The target is an HTH araC/xylS-type domain-containing protein from Hyphomicrobiales.

Target sequence: MRAVRLPSSQAVHAVIVASLRHGDATLDSTARALKISARTLQRHLGRMGTSHSEMLAKARLHIACRLLVDSSKRLSDIAKFLGYTNASSFSRAFVRLMKVQPVIYRRQQLARKHGQARHRRPCAIDR

Starting minibinder sequence: MMSLFEQFGVANYRYLVADPSDDAGRRALRRELRRIMNRLDAKYPKTDETYRKYRHVFDFMFGN

Modelled complex:
């Protein structure tokens, strides 16, 4: 009688994102927003091969990667939005998951978006 | 049937995971998010706690 109303991973992710600031994205608050018990949410995520802590880490990573590429926001501002104590804590978590420093990731991704056209050297012929 | 908050969440998820090189797709999702946010602004008082959380996400991600 209970399986029909279980949330999609997209729905869980969305609720976590809305609650990131001030550390409000707890298992209990996430479950409350989804109108299921914390125990039900925990079991559901376990059956999907994940956990609330993994979903939280992924939500933080998705937002971090997007903001690093699409904005010029400072690492400290990104860290605060994601609920990290400071930029150093954010950077360490980012490196653990992405294996690259956030500032390097930003630089690499911006280079990909622009392609090779922006790396052309001024050539005397082309001038 | 999805509530406006759920609609925002799904569109935002799609925006967050979209290929950075798909400029047109990302712009379309930003426009959709703006439209949903406008509807939330009209439906909820500024003191609504859930609305404030979603307003803050939108402002941080797309404002300066």
């Amino acid at each position: 009688m209970r399986a029909v109303r279980l949330p999609s991973s997209q729905a869980v992710h969305a609720v976590i994102v809305a609650s990131l600031r001030h550390g409000d994205a707890t298992l209990d608050s996430t479950a409350r927003a989804l109108k299921i018990s914390a125990r039900t949410l925990q079991r559901h995520l376990g059956r999907m091969g994940t956990s609330h802590s993994e979903m939280l880490a992924k939500a933080r990573l998705h937002i971090a990667c997007r903001l690093l590429v699409d904005s010029s926001k400072r690492l400290s501002d990104i860290a605060k939005f994601l609920g990290y104590t400071n930029a150093s804590s954010f950077s360490r978590a980012f490196v653990r998951l992405m294996k690259v420093q956030p500032v390097i990731y930003r630089r690499q991704q911006l280079a990909r978006k622009h392609g090779q056209a922006r790396h052309r050297r001024p050539c005397a012929i082309d001038r | 049937m999805m509530s406006l908050f759920e609609q925002f969440g799904v569109a935002n998820y799609r925006y967050l995971v979209a290929d950075p090189s798909d400029d047109a797709g990302r712009r379309a999702l930003r426009r959709e998010l703006r439209r949903i946010m406008n509807r939330l602004d009209a439906k909820y008082p500024k003191t609504d706690e859930t609305y404030r959380k979603y307003r803050h996400v939108f402002d941080f991600m797309f404002g300066n």

All structures and binding effects described here came from prediction and are plausible estimates, not measurements.

In trial 1, A18V and N64H, applied to the starting design, were predicted to be binding-neutral. The binder's loop residue 18 hydrogen-bonded to target R66 through its backbone, which valine did just as alanine had. Position 64 made no lasting contact with either side chain. New salt bridges elsewhere brought no net benefit, and neither mutation was kept.

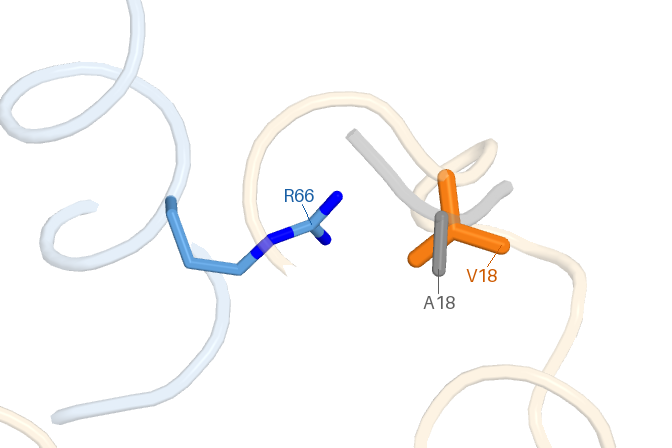
A18V is shown beside target R66, with the old side chain in gray, the new one in orange and target residues in blue. In every panel, a dashed line is a polar contact in that particular model; only those that persist from model to model count as bonds in the text.

In trial 2, the computed binding call for V10L with F60D was a large loss. The model could no longer place the binder reliably. Binder V10 had only grazed target Q10, whereas F60, in helix 3, had rested against target L67, K73, D77 and F81. Replacing that ring with a negative charge near D77 was the likelier cause, though it was not tested alone.

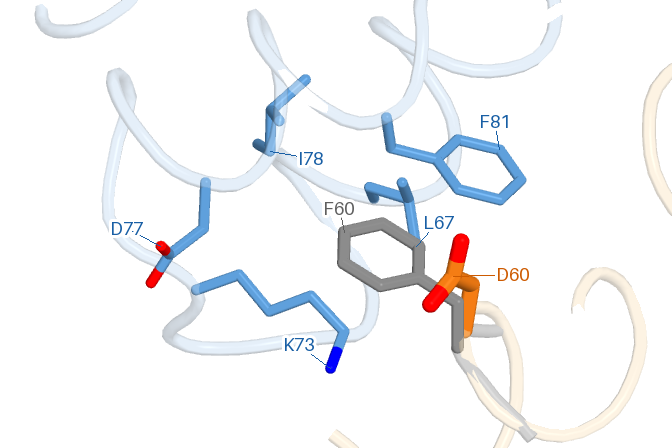
F60D is overlaid on the earlier design's pose, among target L67, K73, D77, I78 and F81.

The thing to know about trial 3, V17R with P20F, was that it strengthened the predicted interaction. In the binder's loop, P20 had hardly reached the target, but phenylalanine lay against target R66 and V69. At binder position 17, arginine gave up valine's packing on target H62 and only brushed H62 and R66. The ring's added contact surface seemed the better explanation, although the two effects were not separated. This became the best design so far.

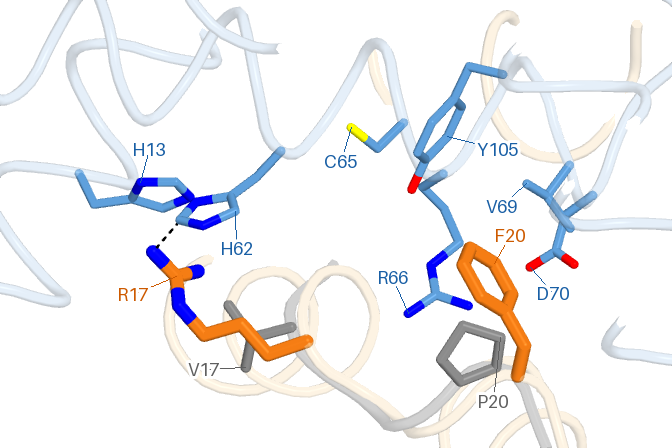
P20F and V17R are shown with target residues including H62, R66 and V69.

Applied to the best design so far in trial 4, L16H disfavored binding in the model. Histidine occupied the same helix 1 site against target H62, I63 and R66, but leucine's backbone hydrogen bond to R66 disappeared. A flat, polar ring probably fitted less well there and shifted the backbone. L16 stayed.

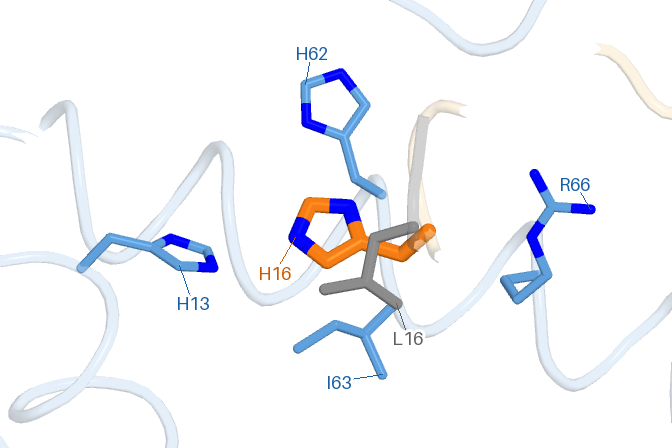
L16H is shown against target H13, H62, I63 and R66.

In trial 5, the predicted call for F20M, V57L and F60S was a large loss. No dependable pose remained. The mutations removed the binder's rings from both the R66/V69 patch and the L67/F81 patch of the target, and altered V57, which had sat against target V17 and F81. Serine could cover little of the surface F60 had covered, but the blame could not be divided.

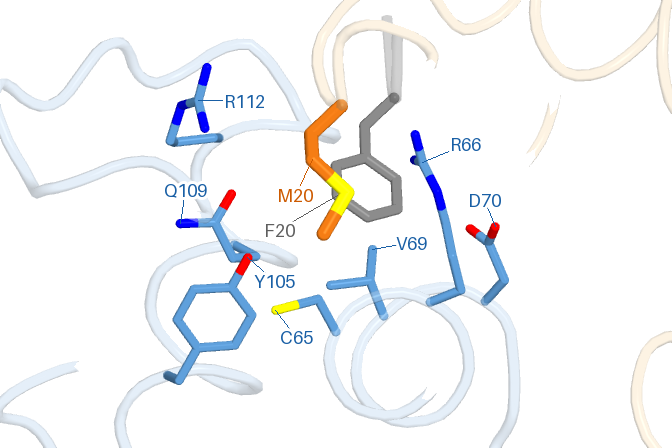
F20M is shown near target C65, R66, V69 and Y105.

Trial 6 combined L16F, A18G and F60M, which weakened the modelled interaction. Binder F16 still packed on target H62, I63 and R66, yet it lost the backbone hydrogen bond to R66, as did G18. M60 kept the old neighbors and reached target I78, but lost its backbone bond to K73. Binder F20 also left target V69. Hydrophobic contact apparently could not make up for poorer backbone geometry.

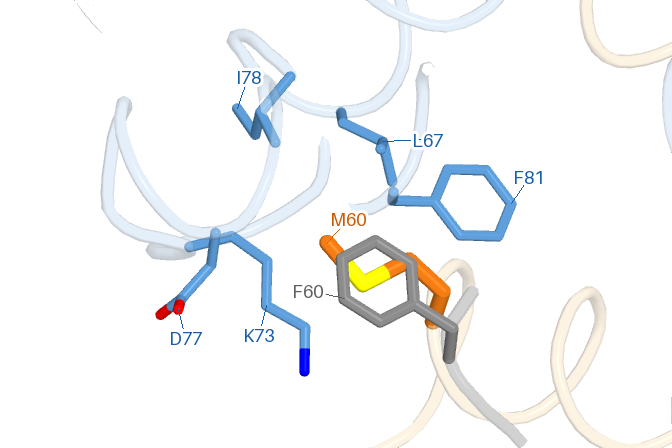
F60M is shown among target L67, K73, D77, I78 and F81.

In trial 7, G9S, L16D and Y54F strongly disfavored predicted binding. The binder's placement became uncertain. Its G9 had been marginally in touch with target A14, and its Y54 had packed on target A18. The most drastic change was L16D, which swapped a hydrophobic side chain beside target I63 for a short, charged one. That made it the main suspect, without proving the case.

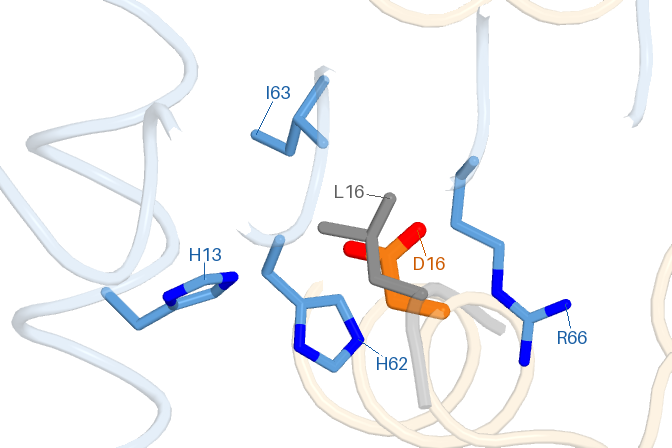
L16D is shown with target H13, H62, I63 and R66.

In trial 8, the computed call for A18L was a gain. Binder L18 kept the backbone hydrogen bond to target R66, and nearby F20 extended its packing to target C65. Binder R26 lost a salt bridge to target D70 but also escaped the like charge of R66. Since leucine added no steady contact of its own, it may have worked by seating the loop better. The variant became the best design so far.

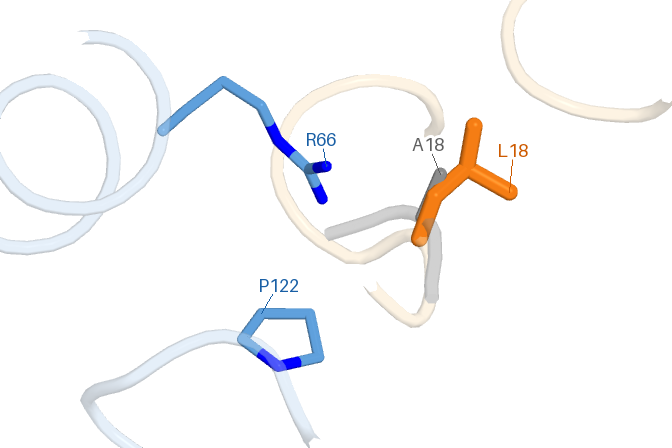
A18L is shown with target R66 and P122.

Trial 9 tested K53V, which greatly weakened the predicted interaction. Valine in the binder's helix 3 still touched target A18, as lysine had. Elsewhere, two hydrogen bonds vanished: binder H56 to target R21, and binder R17 to target H62, which had formed by this stage. Valine is short, branched and less comfortable in a helix, so it may have disturbed how the binder sat. K53 was retained.

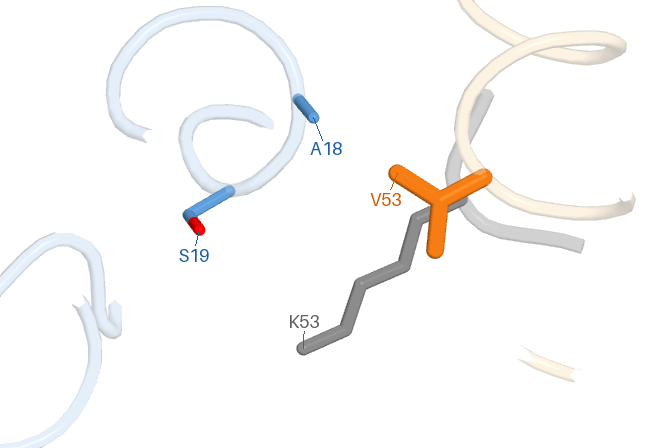
K53V is shown beside target A18 and S19.

Applied to the best design so far in trial 10, S21D was predicted to be binding-neutral. Neither serine nor aspartate held a steady target contact from this binder loop position, so the added charge had no evident partner. Serine stayed.

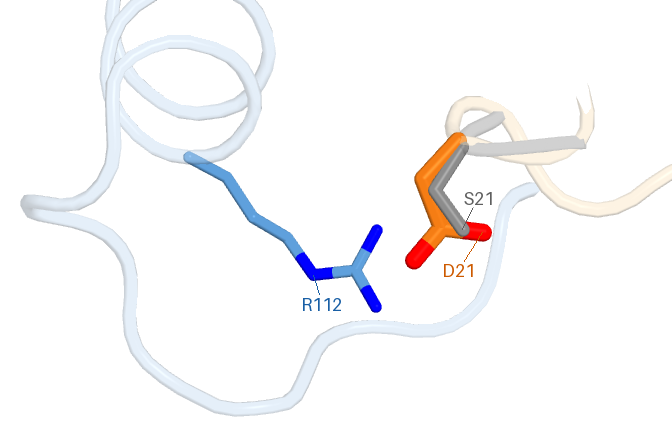
S21D is shown with target R112.

In trial 11, the modelled call for R17N with F20M was a loss. Asparagine lacked the reach of binder R17 and gave up its hydrogen bond and packing with target H62. Methionine touched the same target residues as binder F20, namely C65, R66 and V69, though perhaps less snugly than a rigid ring. Binder R26 also returned to target D70 and the like charge of R66. Either mutation could have been responsible.

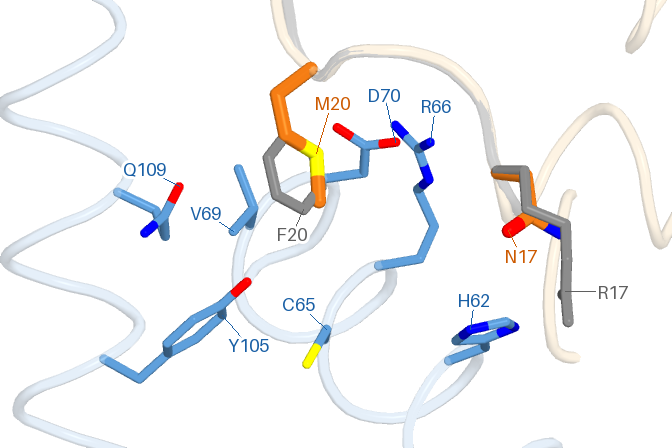
F20M and R17N are shown with target residues including H62, C65, R66 and V69.

Trial 12 brought L18V, F20D and R26T, and the predicted interaction weakened. Binder D20 formed a salt bridge with target R66 but abandoned the packing on C65, R66 and V69. V18 held its backbone bond to R66, while binder L16 lost its own. T26 removed a positive charge near target K113. The improved charge pairing, which included binder R17 meeting target D126, apparently did not repay the losses.

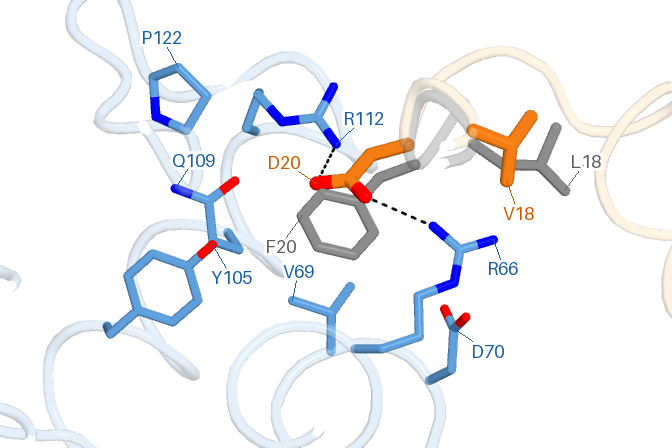
F20D and L18V are shown with target residues including R66, V69 and P122.

In trial 13, Y15D, R26D and K53Y heavily disfavored binding in the prediction. The model found no convincing arrangement for the complex. Binder Y15 had packed on target R66 and bonded to it through the backbone, and K53 had already proved sensitive. Both aspartates might have seemed suited to target R66 and K113, but any such attraction did not rescue the combination.

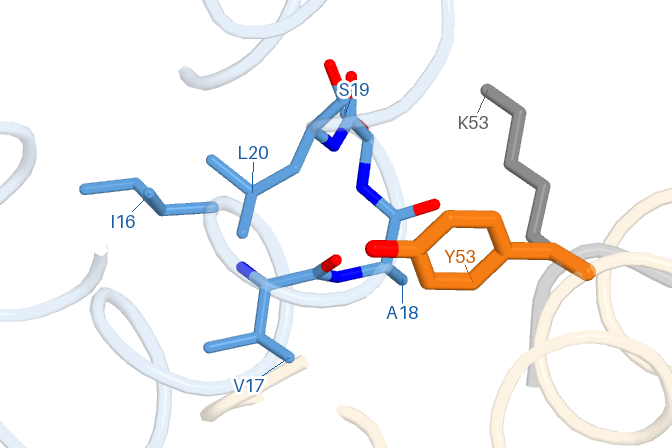
K53Y is overlaid on the earlier design's pose, near target V17, A18 and S19.

In trial 14, the computed call for Y15R, D19Q and F60D was a large loss. The pose was again unreliable. Y15R put a positive charge where the binder had leaned on target R66, and F60D took the ring away from target L67 and F81. Either could plausibly have sufficed. Binder D19 had only skimmed R66, making it a less likely cause.

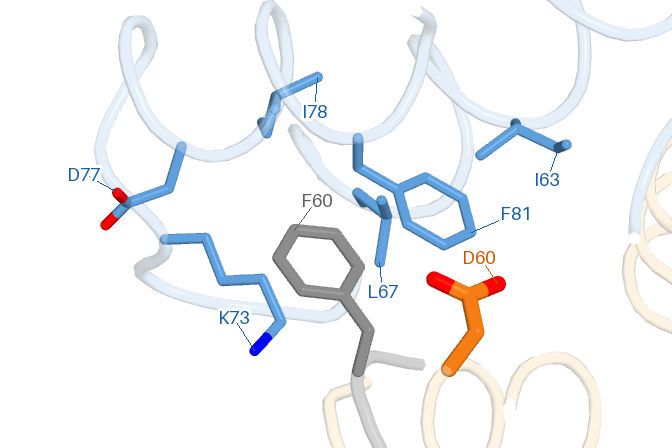
F60D is overlaid on the earlier design's pose, with target residues including L67, K73, D77 and F81.

Trial 15 joined V10E, L16F and F60Y, which sharply weakened the modelled interaction. Binder E10 gained packing on target Q10, but F16 again lacked the backbone bond to target R66. Y60 kept its backbone bond to target K73 and traded packing on D77 for a hydrogen bond to that residue's backbone. Binder V57 came away from target F81. The extra hydroxyl may have displaced helix 3, though its effect was not isolated.

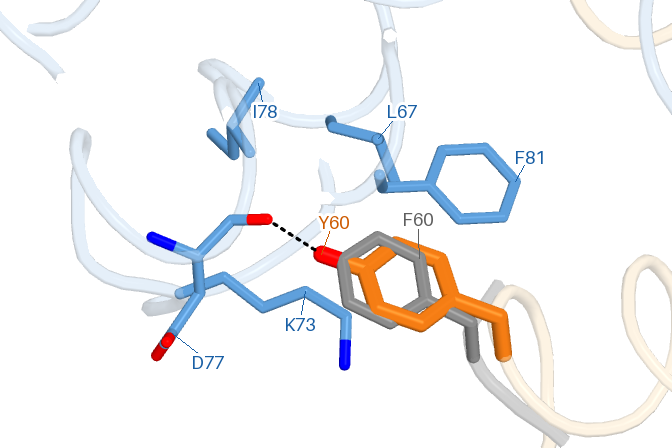
F60Y is shown among target L67, K73, D77, I78 and F81.

Applied to the best design so far in trial 16, V57F and F60Y strongly disfavored predicted binding. Binder F57 stayed on target V17 but exchanged F81 for I63. Y60 again bonded to the backbone of target D77, this time losing the K73 bond. Binder M61 moved onto target I63, R66 and L67, and binder R17 lost its bond to H62. The larger side chains seemed to force helix 3 into a poorer position despite the new contacts.

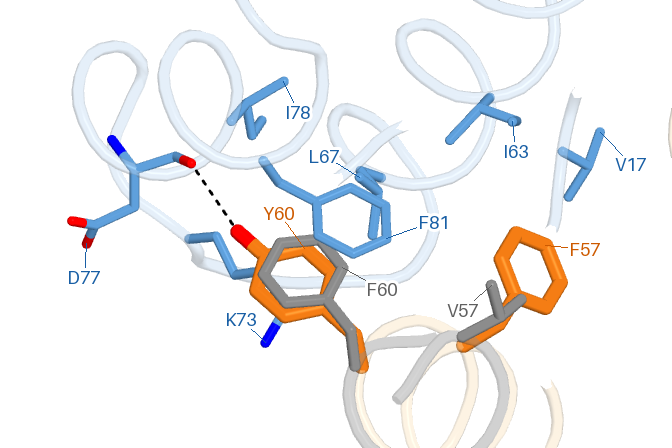
F60Y and V57F are shown with target residues including V17, I63, L67, D77 and F81.

In trial 17, the predicted call for V10N was no change. Asparagine, like valine, only grazed target Q10, suggesting that this helix 1 position lay at the edge of the interface. The mutation was not kept.

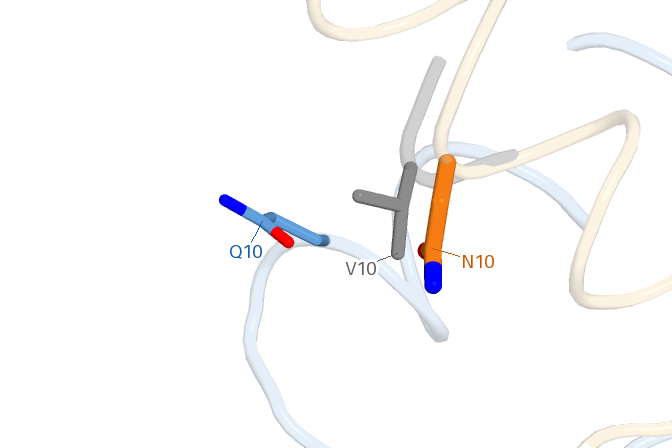
V10N is shown beside target Q10.

Trial 18 introduced M1S, L40M and F62Y, which strengthened the computed interaction. None of these binder positions had a steady target contact before or after, so direct contacts did not explain the result. Elsewhere, binder R17 gained a salt bridge to target D126 and M61 settled against target I63, perhaps through a small adjustment of the fold. All three mutations were carried into the new best design so far.

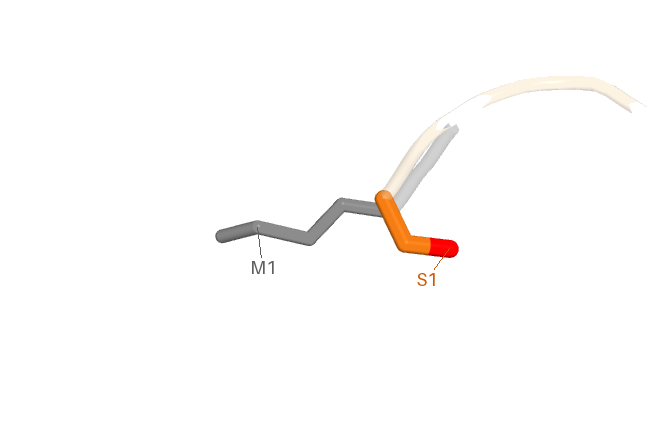
M1S is shown with no target residue close enough to be drawn.

In trial 19, F20D and R26S disfavored binding in the model. Binder F20 had been packing on target R66, V69 and P122, whereas aspartate made only glancing contacts. S26 removed the like charge near target K113 but found no partner. As in trial 12, relieving that repulsion did not appear to compensate for losing the ring.

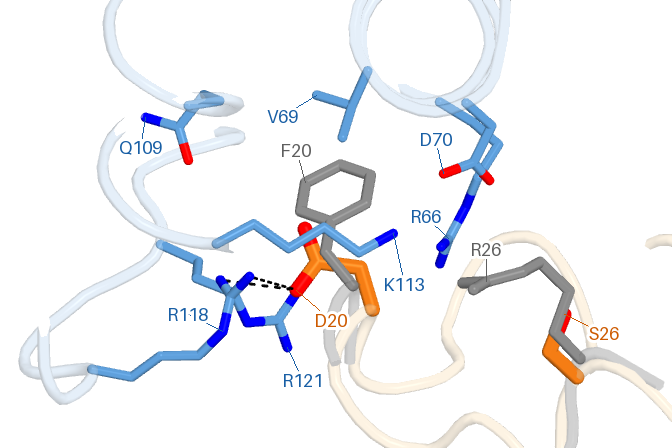
F20D and R26S are shown with target residues including R66, V69 and K113.

The best design overall came from trial 18 and carried M1S, V17R, A18L, P20F, L40M and F62Y. Its modelled interface was confident, and it was predicted to bind far better than the start.

Final sequence: SMSLFEQFGVANYRYLRLDFSDDAGRRALRRELRRIMNRMDAKYPKTDETYRKYRHVFDFMYGN

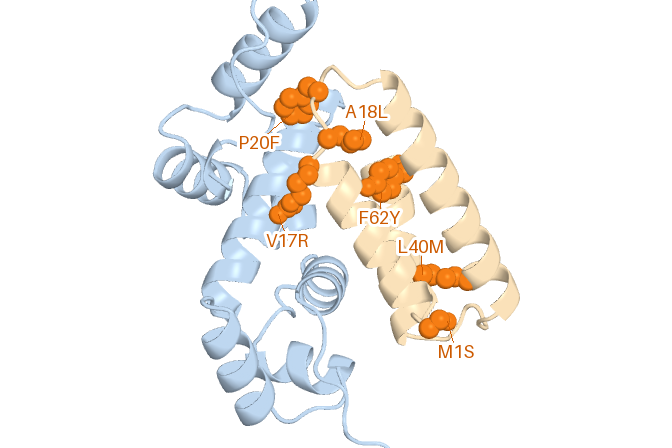
The final complex is shown with the target in pale blue, the binder in pale orange and side chains that differ from the start as orange spheres.

The predictions favored a binder that surrounded target R66, with backbone hydrogen bonds from binder positions 15, 16 and 18. The preferred side chains were tyrosine at 15, leucine at 16 against target H62 and I63, leucine at 18, and phenylalanine at 20 against target R66 and V69. Arginine at binder position 17 could reach target H62 or D126. In the final model, binder Y13 also packed on target Q10 and H13, and binder D19 and S21 engaged target R118.

Along the binder's helix 3, the predictions favored K53 beside target A18, H56 bonded to target R21, a compact V57 against target V17 and F81, and F60 against target L67 and F81. Every variant that replaced F60 fared worse, even with tyrosine or methionine, although all carried other mutations. The changes to avoid were rings at binder position 16, valine at 53, added bulk at 57 and 60, and charged residues in place of the packing side chains at 15, 16, 20 and 60. Extra salt bridges did not make up for lost packing and backbone bonds in these models.